The target was a type II toxin-antitoxin system RelE/ParE family toxin from Bacteroidota.

Target sequence: MDGKEIRWSLKAIQDKIAILDYWMNRNKSKAYSQKLDRLFDRALNSAARNPASGKKTDYRNVRIRIVSHYLIFYLIQEKHIEVVRILDSRRNLSSLNL

Starting minibinder sequence: MTIDELIEKIPNPEVKKVLKRAIRIIRKYFDINEKTEYIIKKILKEIIEAPKNIRYQIELLQQILKILFSKKYKKEEKKQ

This is the structural model for those sequences.
Amino acid sequence: MDGKEIRWSLKAIQDKIAILDYWMNRNKSKAYSQKLDRLFDRALNSAARNPASGKKTDYRNVRIRIVSHYLIFYLIQEKHIEVVRILDSRRNLSSLNL
Amino acid sequence: MTIDELIEKIPNPEVKKVLKRAIRIIRKYFDINEKTEYIIKKILKEIIEAPKNIRYQIELLQQILKILFSKKYKKEEKKQ
């Protein structure tokens, strides 16, 4: 009823921690990192409910949700979606390995 | 045992590395209260006791991170 289960790759967790650390250090405060984490969760819950609504990629079954300037890449699987990367949209995506 | 000591016992080096980073970041700005510390320690013990179940360790890691980054630590129970 509430959509697919959400699973995280360790790489995506590392991506998120680096992002939250960056903002915590820049702002000397946890506040924006908390907001961003909440926005990631909200976007992923929405993707879990409607996985095909995410932005298409060149990879079959990999979709994107956008939060701020970050791209959340998730893999659609039978019983779950798997968050595979969270990347800065301002980077050259052609050089990325998923 | 302390949180630091429990993290050192985690067999998966990448899970350990992520937790060390998260704890260091949080401690720069906040103290971890006794209730939160107790919950985190229980989860850390479960990670340590499941060395071959990597997916379970990752799920438990996510729970700890949610506690550390999403939830307020110190709504101080002010004596006033």
């Amino acid at each position: 009823m509430d959509g697919k289960e959400i699973r995280w790759s360790l790489k995506a967790i590392q991506d998120k921690i680096a992002i939250l650390d960056y903002w915590m250090n820049r702002n000397k405060s946890k506040a924006y990192s908390q907001k961003l984490d909440r926005l990631f969760d909200r976007a992923l819950n929405s993707a879990a409910r409607n996985p095909a609504s995410g932005k298409k990629t060149d990879y079959r079954n990999v979709r994107i949700r956008i939060v701020s300037h970050y791209l959340i890449f998730y893999l659609i699987q039978e019983k779950h979606i798997e968050v595979v990367r969270i990347l800065d949209s301002r980077r050259n995506l052609s050089s990325l390995n998923l | 045992m302390t949180i630091d000591e429990l993290i050192e016992k985690i067999p998966n080096p990448e899970v350990k590395k992520v937790l060390k980073r998260a704890i260091r970041i949080i401690r720069k700005y906040f103290d971890i209260n006794e209730k939160t510390e107790y919950i985190i320690k229980k989860i850390l013990k479960e990670i340590i006791e499941a060395p071959k179940n990597i997916r379970y360790q990752i799920e438990l890691l996510q729970q700890i991170l949610k506690i550390l980054f999403s939830k307020k630590y110190k709504k101080e129970e002010k004596k006033q």

Every structure and binding outcome here came from prediction, not measurement.

Y29F+F30Q appeared to improve predicted binding over the starting design. In binder helix 2, Phe29 gave up tyrosine's hydrogen bond to the backbone of target Met24 but extended its packing to target Lys28 and Ser29. In the adjoining loop, Gln30 replaced phenylalanine's packing with a hydrogen bond to target Lys30. Either substitution could have helped, and this mutant became the template, the design to build on.

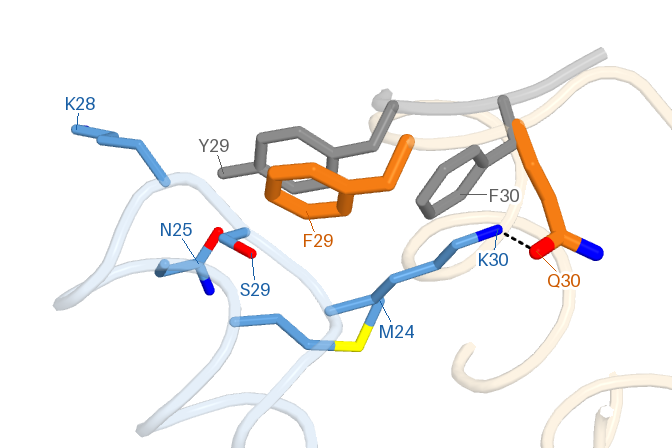
Y29F+F30Q near target Met24, Lys28, Ser29 and Lys30, with old side chains gray, new ones orange and target residues blue. Only one of the repeated predictions is pictured each time, with dashes for its possible hydrogen bonds; a bond that most other predictions lack is treated as absent in the text.

What L65F+F69Y did was sharply reduce predicted binding. In binder helix 4, Phe65 still lay against target Ile17, while Tyr69 kept target Leu20 and Met24 but lost Ile17. The added bulk or the new hydroxyl may have suited this nonpolar patch poorly.

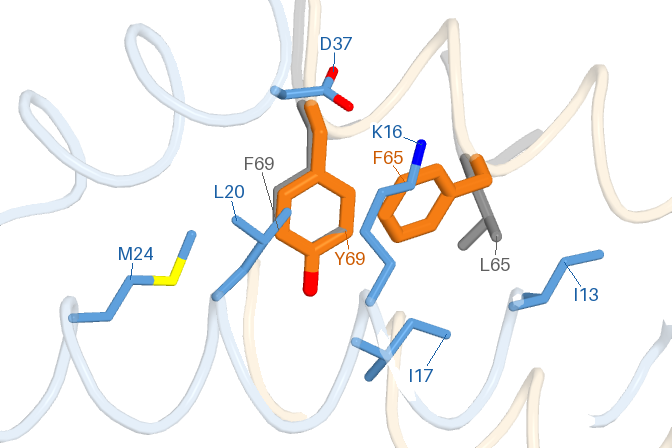
L65F+F69Y near target Ile17, Leu20 and Met24.

Bottom line on R21W+K72R: predicted binding was about the same, so the template stayed. Binder Trp21 gave up arginine's salt bridge to target Asp21 but covered target Gln14, Ile17 and Ala18, perhaps in compensation. Hydrogen bonds to target Gln14 and Asn25 also disappeared. Neither side chain at binder position 72 made steady contact.

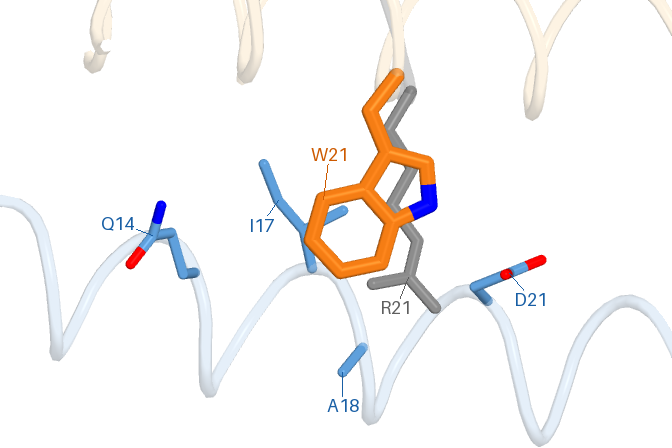
R21W near target Gln14, Ile17, Ala18 and Asp21.

Swapped into the template, E14L+L61F severely impaired predicted binding. Binder Glu14 had touched target Leu10 and hydrogen-bonded to target Gln14, while binder Leu61 had rested on target Ile13. The mutant could not be placed reliably on the target, so no new contacts could explain the loss.

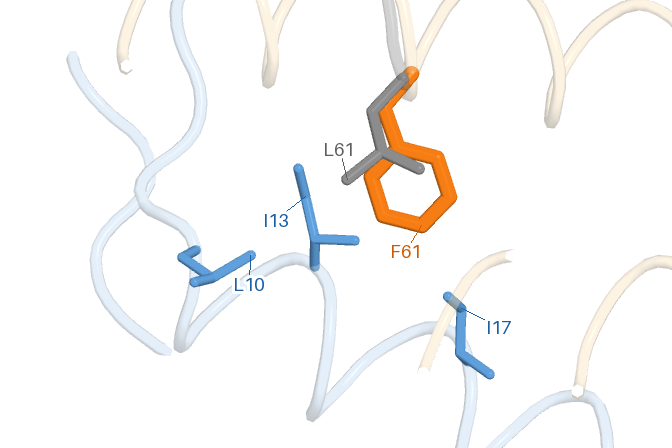
L61F near target Leu10, Ile13 and Ile17.

Here F69A lowered predicted binding. The binder's ring had spanned target Ile17, Leu20 and Met24, whereas alanine only grazed target Gln34 and Asp37. Binder Leu68 picked up contact with Met24, but that apparently could not replace a large hydrophobic side chain.

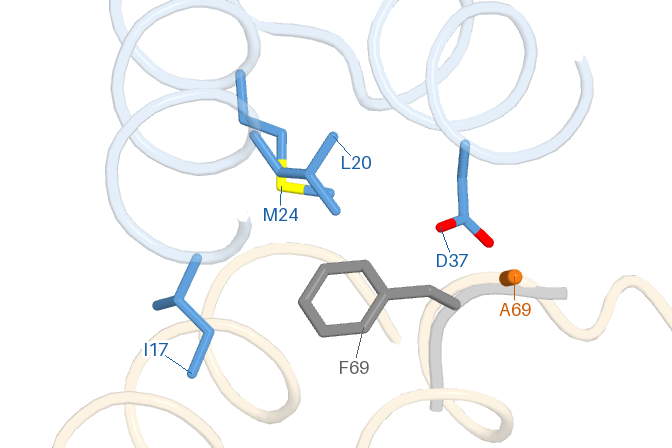
F69A near target Ile17, Leu20, Met24 and Asp37.

K28L appeared to impair predicted binding greatly. Lys28 of binder helix 2 had hydrogen-bonded to target Asn25, which leucine scarcely reached. As a lone substitution, it suggested that this position needed a long side chain with a polar tip.

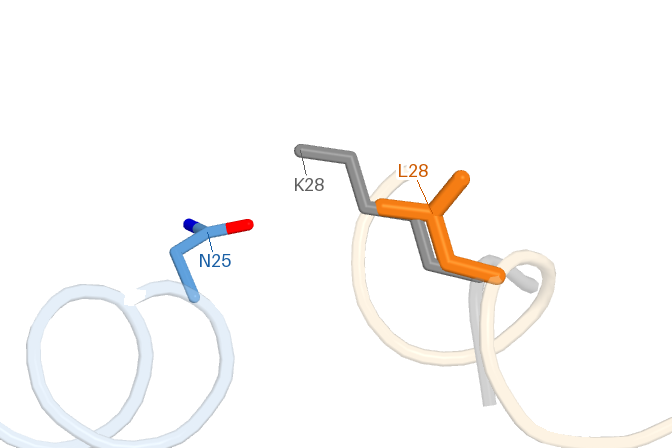
K28L beside target Asn25.

What E14N+I25K did was cut predicted binding steeply. Binder Asn14 lost the hydrogen bond to target Gln14. Binder Lys25 gained a salt bridge to target Asp21 but left target Met24, and binder Arg21 lost its packing on the same helix. The new charge pair may have come at the cost of the surrounding fit.

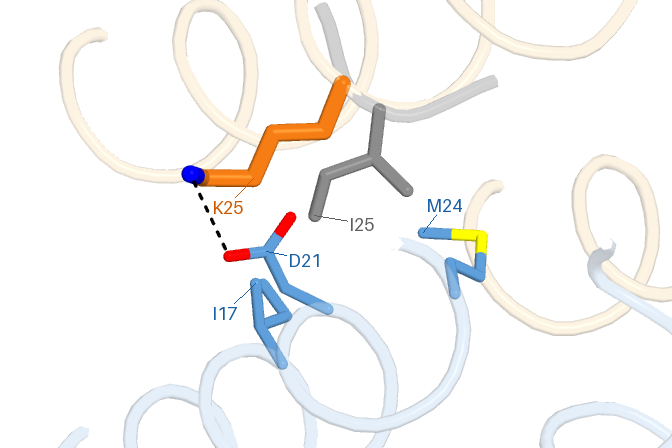
I25K near target Ile17, Asp21 and Met24.

Bottom line on Q30K+I58M: poorer predicted binding. Met58 in binder helix 4 packed against target Leu10 and Ile13, which isoleucine had only brushed. However, the binder's new lysine lost the hydrogen bond to target Lys30, plausibly through charge repulsion, and binder Arg21 and Leu65 both came away from target Ile17.

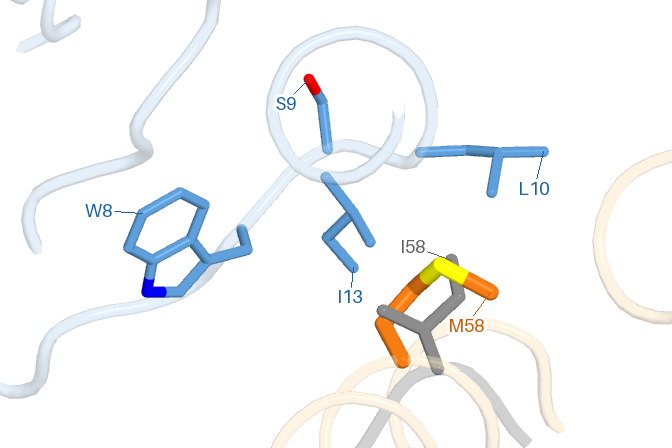
I58M near target Trp8, Leu10 and Ile13.

Placed in the template, F29D+E59G badly weakened predicted binding. Binder Asp29 traded the ring's broad packing for a salt bridge to target Lys30, which lost its hydrogen bond with binder Gln30. Gly59 removed a negative charge near target Glu5, but glycine tends to destabilize helices. Either lost packing or a looser helix 4 could have been responsible.

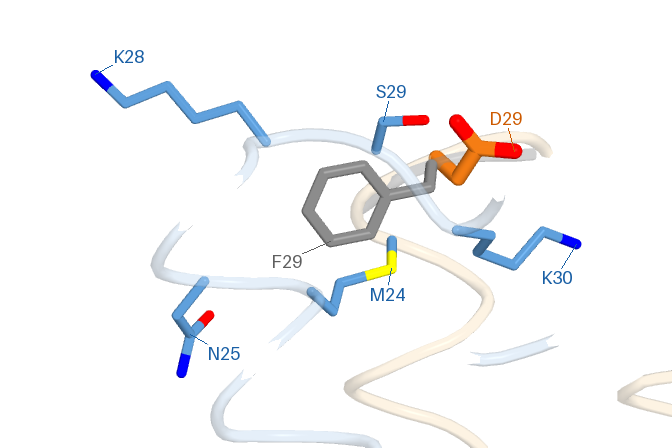
F29D near target Met24, Lys28, Ser29 and Lys30.

Here Q30E kept predicted binding roughly steady and was not retained. The binder's hydrogen bond to target Lys30 became a salt bridge with some packing, while binder Glu14 slipped off target Leu10. Charges are costly to remove from water, which may explain the lack of gain.

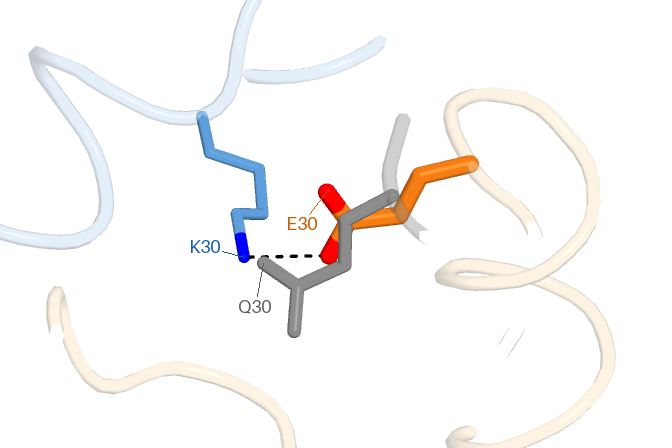
Q30E beside target Lys30.

R21N+K71S appeared to weaken predicted binding. Binder Asn21 held none of arginine's contacts with target Ile17, Ala18 and Asp21, and Ser71 in helix 4 kept little of lysine's contact with target Gln34. Since tryptophan had been tolerated at position 21, lost reach seemed a likelier cause there than lost charge.

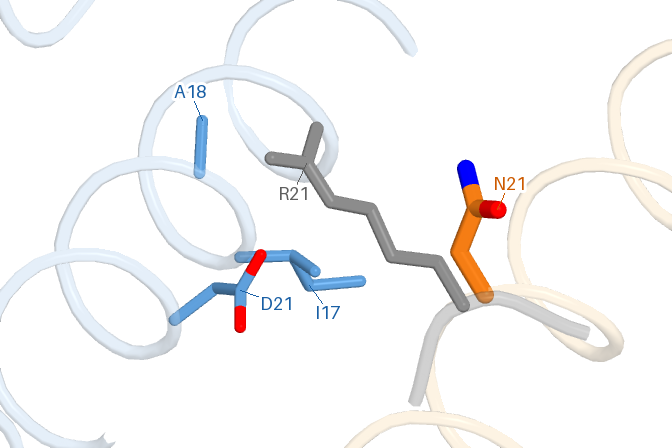
R21N near target Ile17, Ala18 and Asp21.

What Q62H did was boost predicted binding. His62 in binder helix 4 preserved glutamine's packing against target Trp8 and Ile13 and added a hydrogen bond to target Lys16. A ring able both to pack and to accept a hydrogen bond apparently outweighed losses elsewhere, including the bond from binder Glu14 to target Gln14. This mutant became the template.

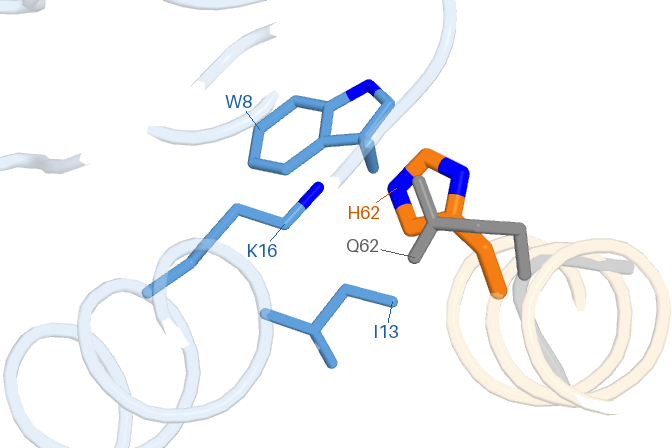
Q62H near target Trp8, Ile13 and Lys16.

Bottom line on E14D+H62F: weaker predicted binding. Binder Asp14 still touched target Leu10. Binder Phe62 kept target Trp8 and Ile13 but could not hydrogen-bond to Lys16, and binder Leu61 lost its contact with Ile13. This hinted that histidine's nitrogen mattered, although E14D may have contributed.

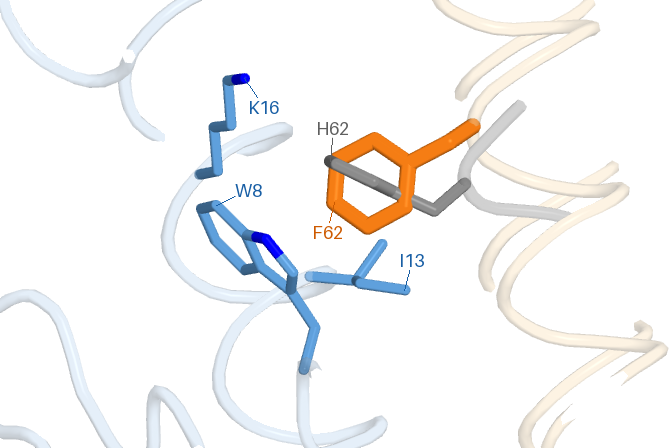
H62F near target Trp8, Ile13 and Lys16.

Swapped into the template, L65I+K71E boosted predicted binding, and both substitutions were carried forward. Binder Ile65 stayed on target Ile17, while Glu71 lost a backbone hydrogen bond to target Gln34. Binder Lys28 took over the salt bridge to target Asp21 from Arg21, and the backbone of binder Leu68 hydrogen-bonded to target Lys30. The gain may have reflected this wider resettling, with neither substitution isolated as its cause.

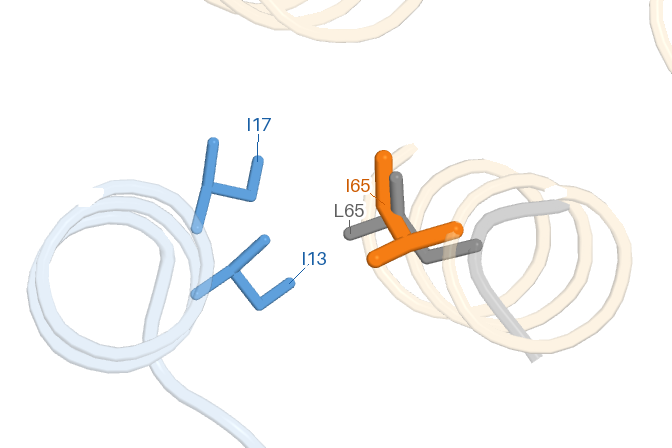
L65I near target Ile13 and Ile17.

Here R21W, now alone, kept predicted binding about level and was not adopted. Binder Arg21 only skimmed the target in this template, whereas tryptophan lay against target Gln14, Ile17 and Ala18. Losing the salt bridge from binder Lys28 to target Asp21 may have cancelled that gain.

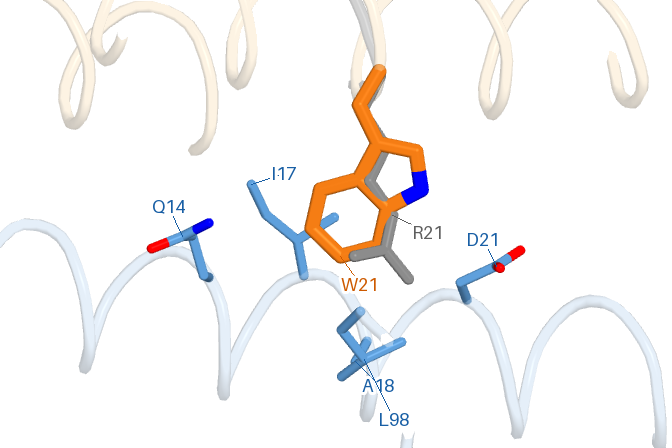
R21W near target Gln14, Ile17, Ala18, Asp21 and Leu98.

V18L+I25L appeared to have little effect on predicted binding, leaving the template unchanged. In binder helix 2, Leu18 added target Ile17 to valine's contacts, while Leu25 lost target Met24, as did binder Phe69. Target Asp21 switched its salt bridge from binder Lys28 back to Arg21. The exchanges seemed to balance.

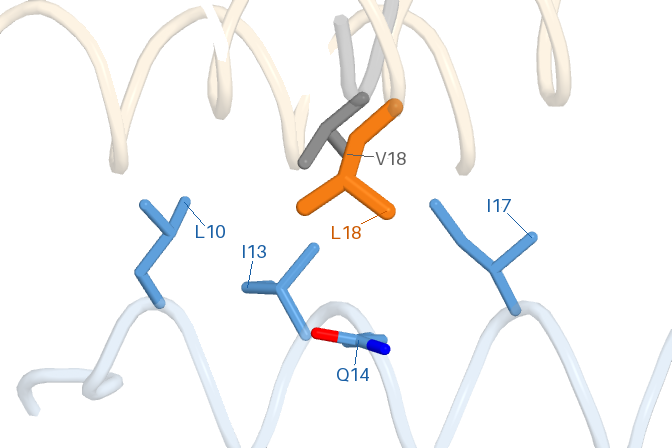
V18L near target Leu10, Gln14 and Ile17.

What E71G did, basically, was leave predicted binding as it was, and it was not kept. Binder Glu71 had only grazed target Lys30 and Gln34, so glycine, with no steady contact, probably gave up little. Binder Ser70 gained a hydrogen bond to target Asp37, while binder Lys28 lost its salt bridge.

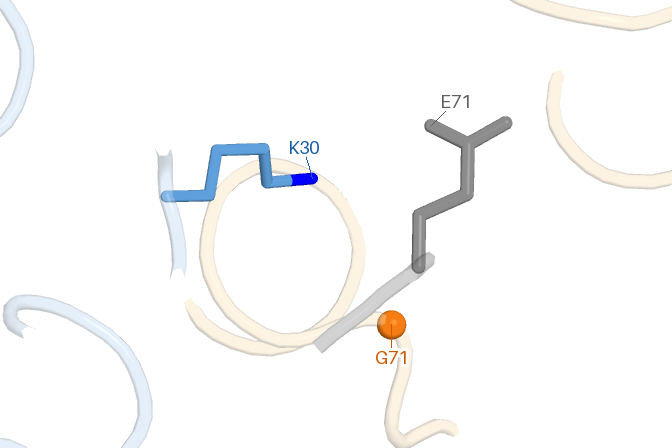
E71G beside target Lys30.

The best design carried Y29F+F30Q+Q62H+L65I+K71E. It had a confidently modelled interface and was predicted to bind far better than the start.

Final sequence: MTIDELIEKIPNPEVKKVLKRAIRIIRKFQDINEKTEYIIKKILKEIIEAPKNIRYQIELLHQIIKILFSEKYKKEEKKQ

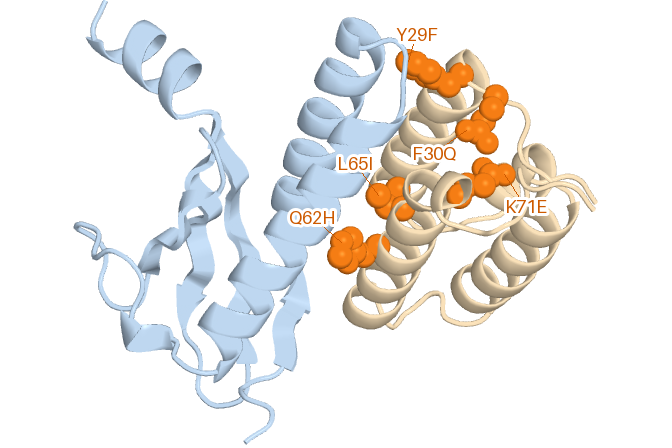
The whole final complex, with the target pale blue, the binder pale orange and side chains that differ from the start as orange spheres.

Overall, the predictions favored hydrophobic cover of the target helix bearing Leu10, Ile13, Ile17, Leu20 and Met24. Binder Val18, Ile25, Phe29, Leu61, Ile65 and Phe69 supplied it, and leucines at 18 and 25 were tolerated together. Around that core they favored polar partners: binder Lys28 for target Asn25 or Asp21, binder Gln30 or Glu30 for target Lys30, and binder His62 for target Lys16 beside Trp8. Binder Lys66, never varied, formed salt bridges with target Asp37 and Asp41. Binder position 21 accepted arginine or tryptophan, and position 71 glutamate or glycine.

The clearest things to avoid in the binder were alanine at 69 and leucine at 28. Paired substitutions argued less directly against replacing Glu14, shortening Arg21, putting charge at 25 or 29, placing lysine at 30, or using phenylalanine at 61, 62 or 65 or tyrosine at 69. A new salt bridge was not enough in itself to raise predicted binding.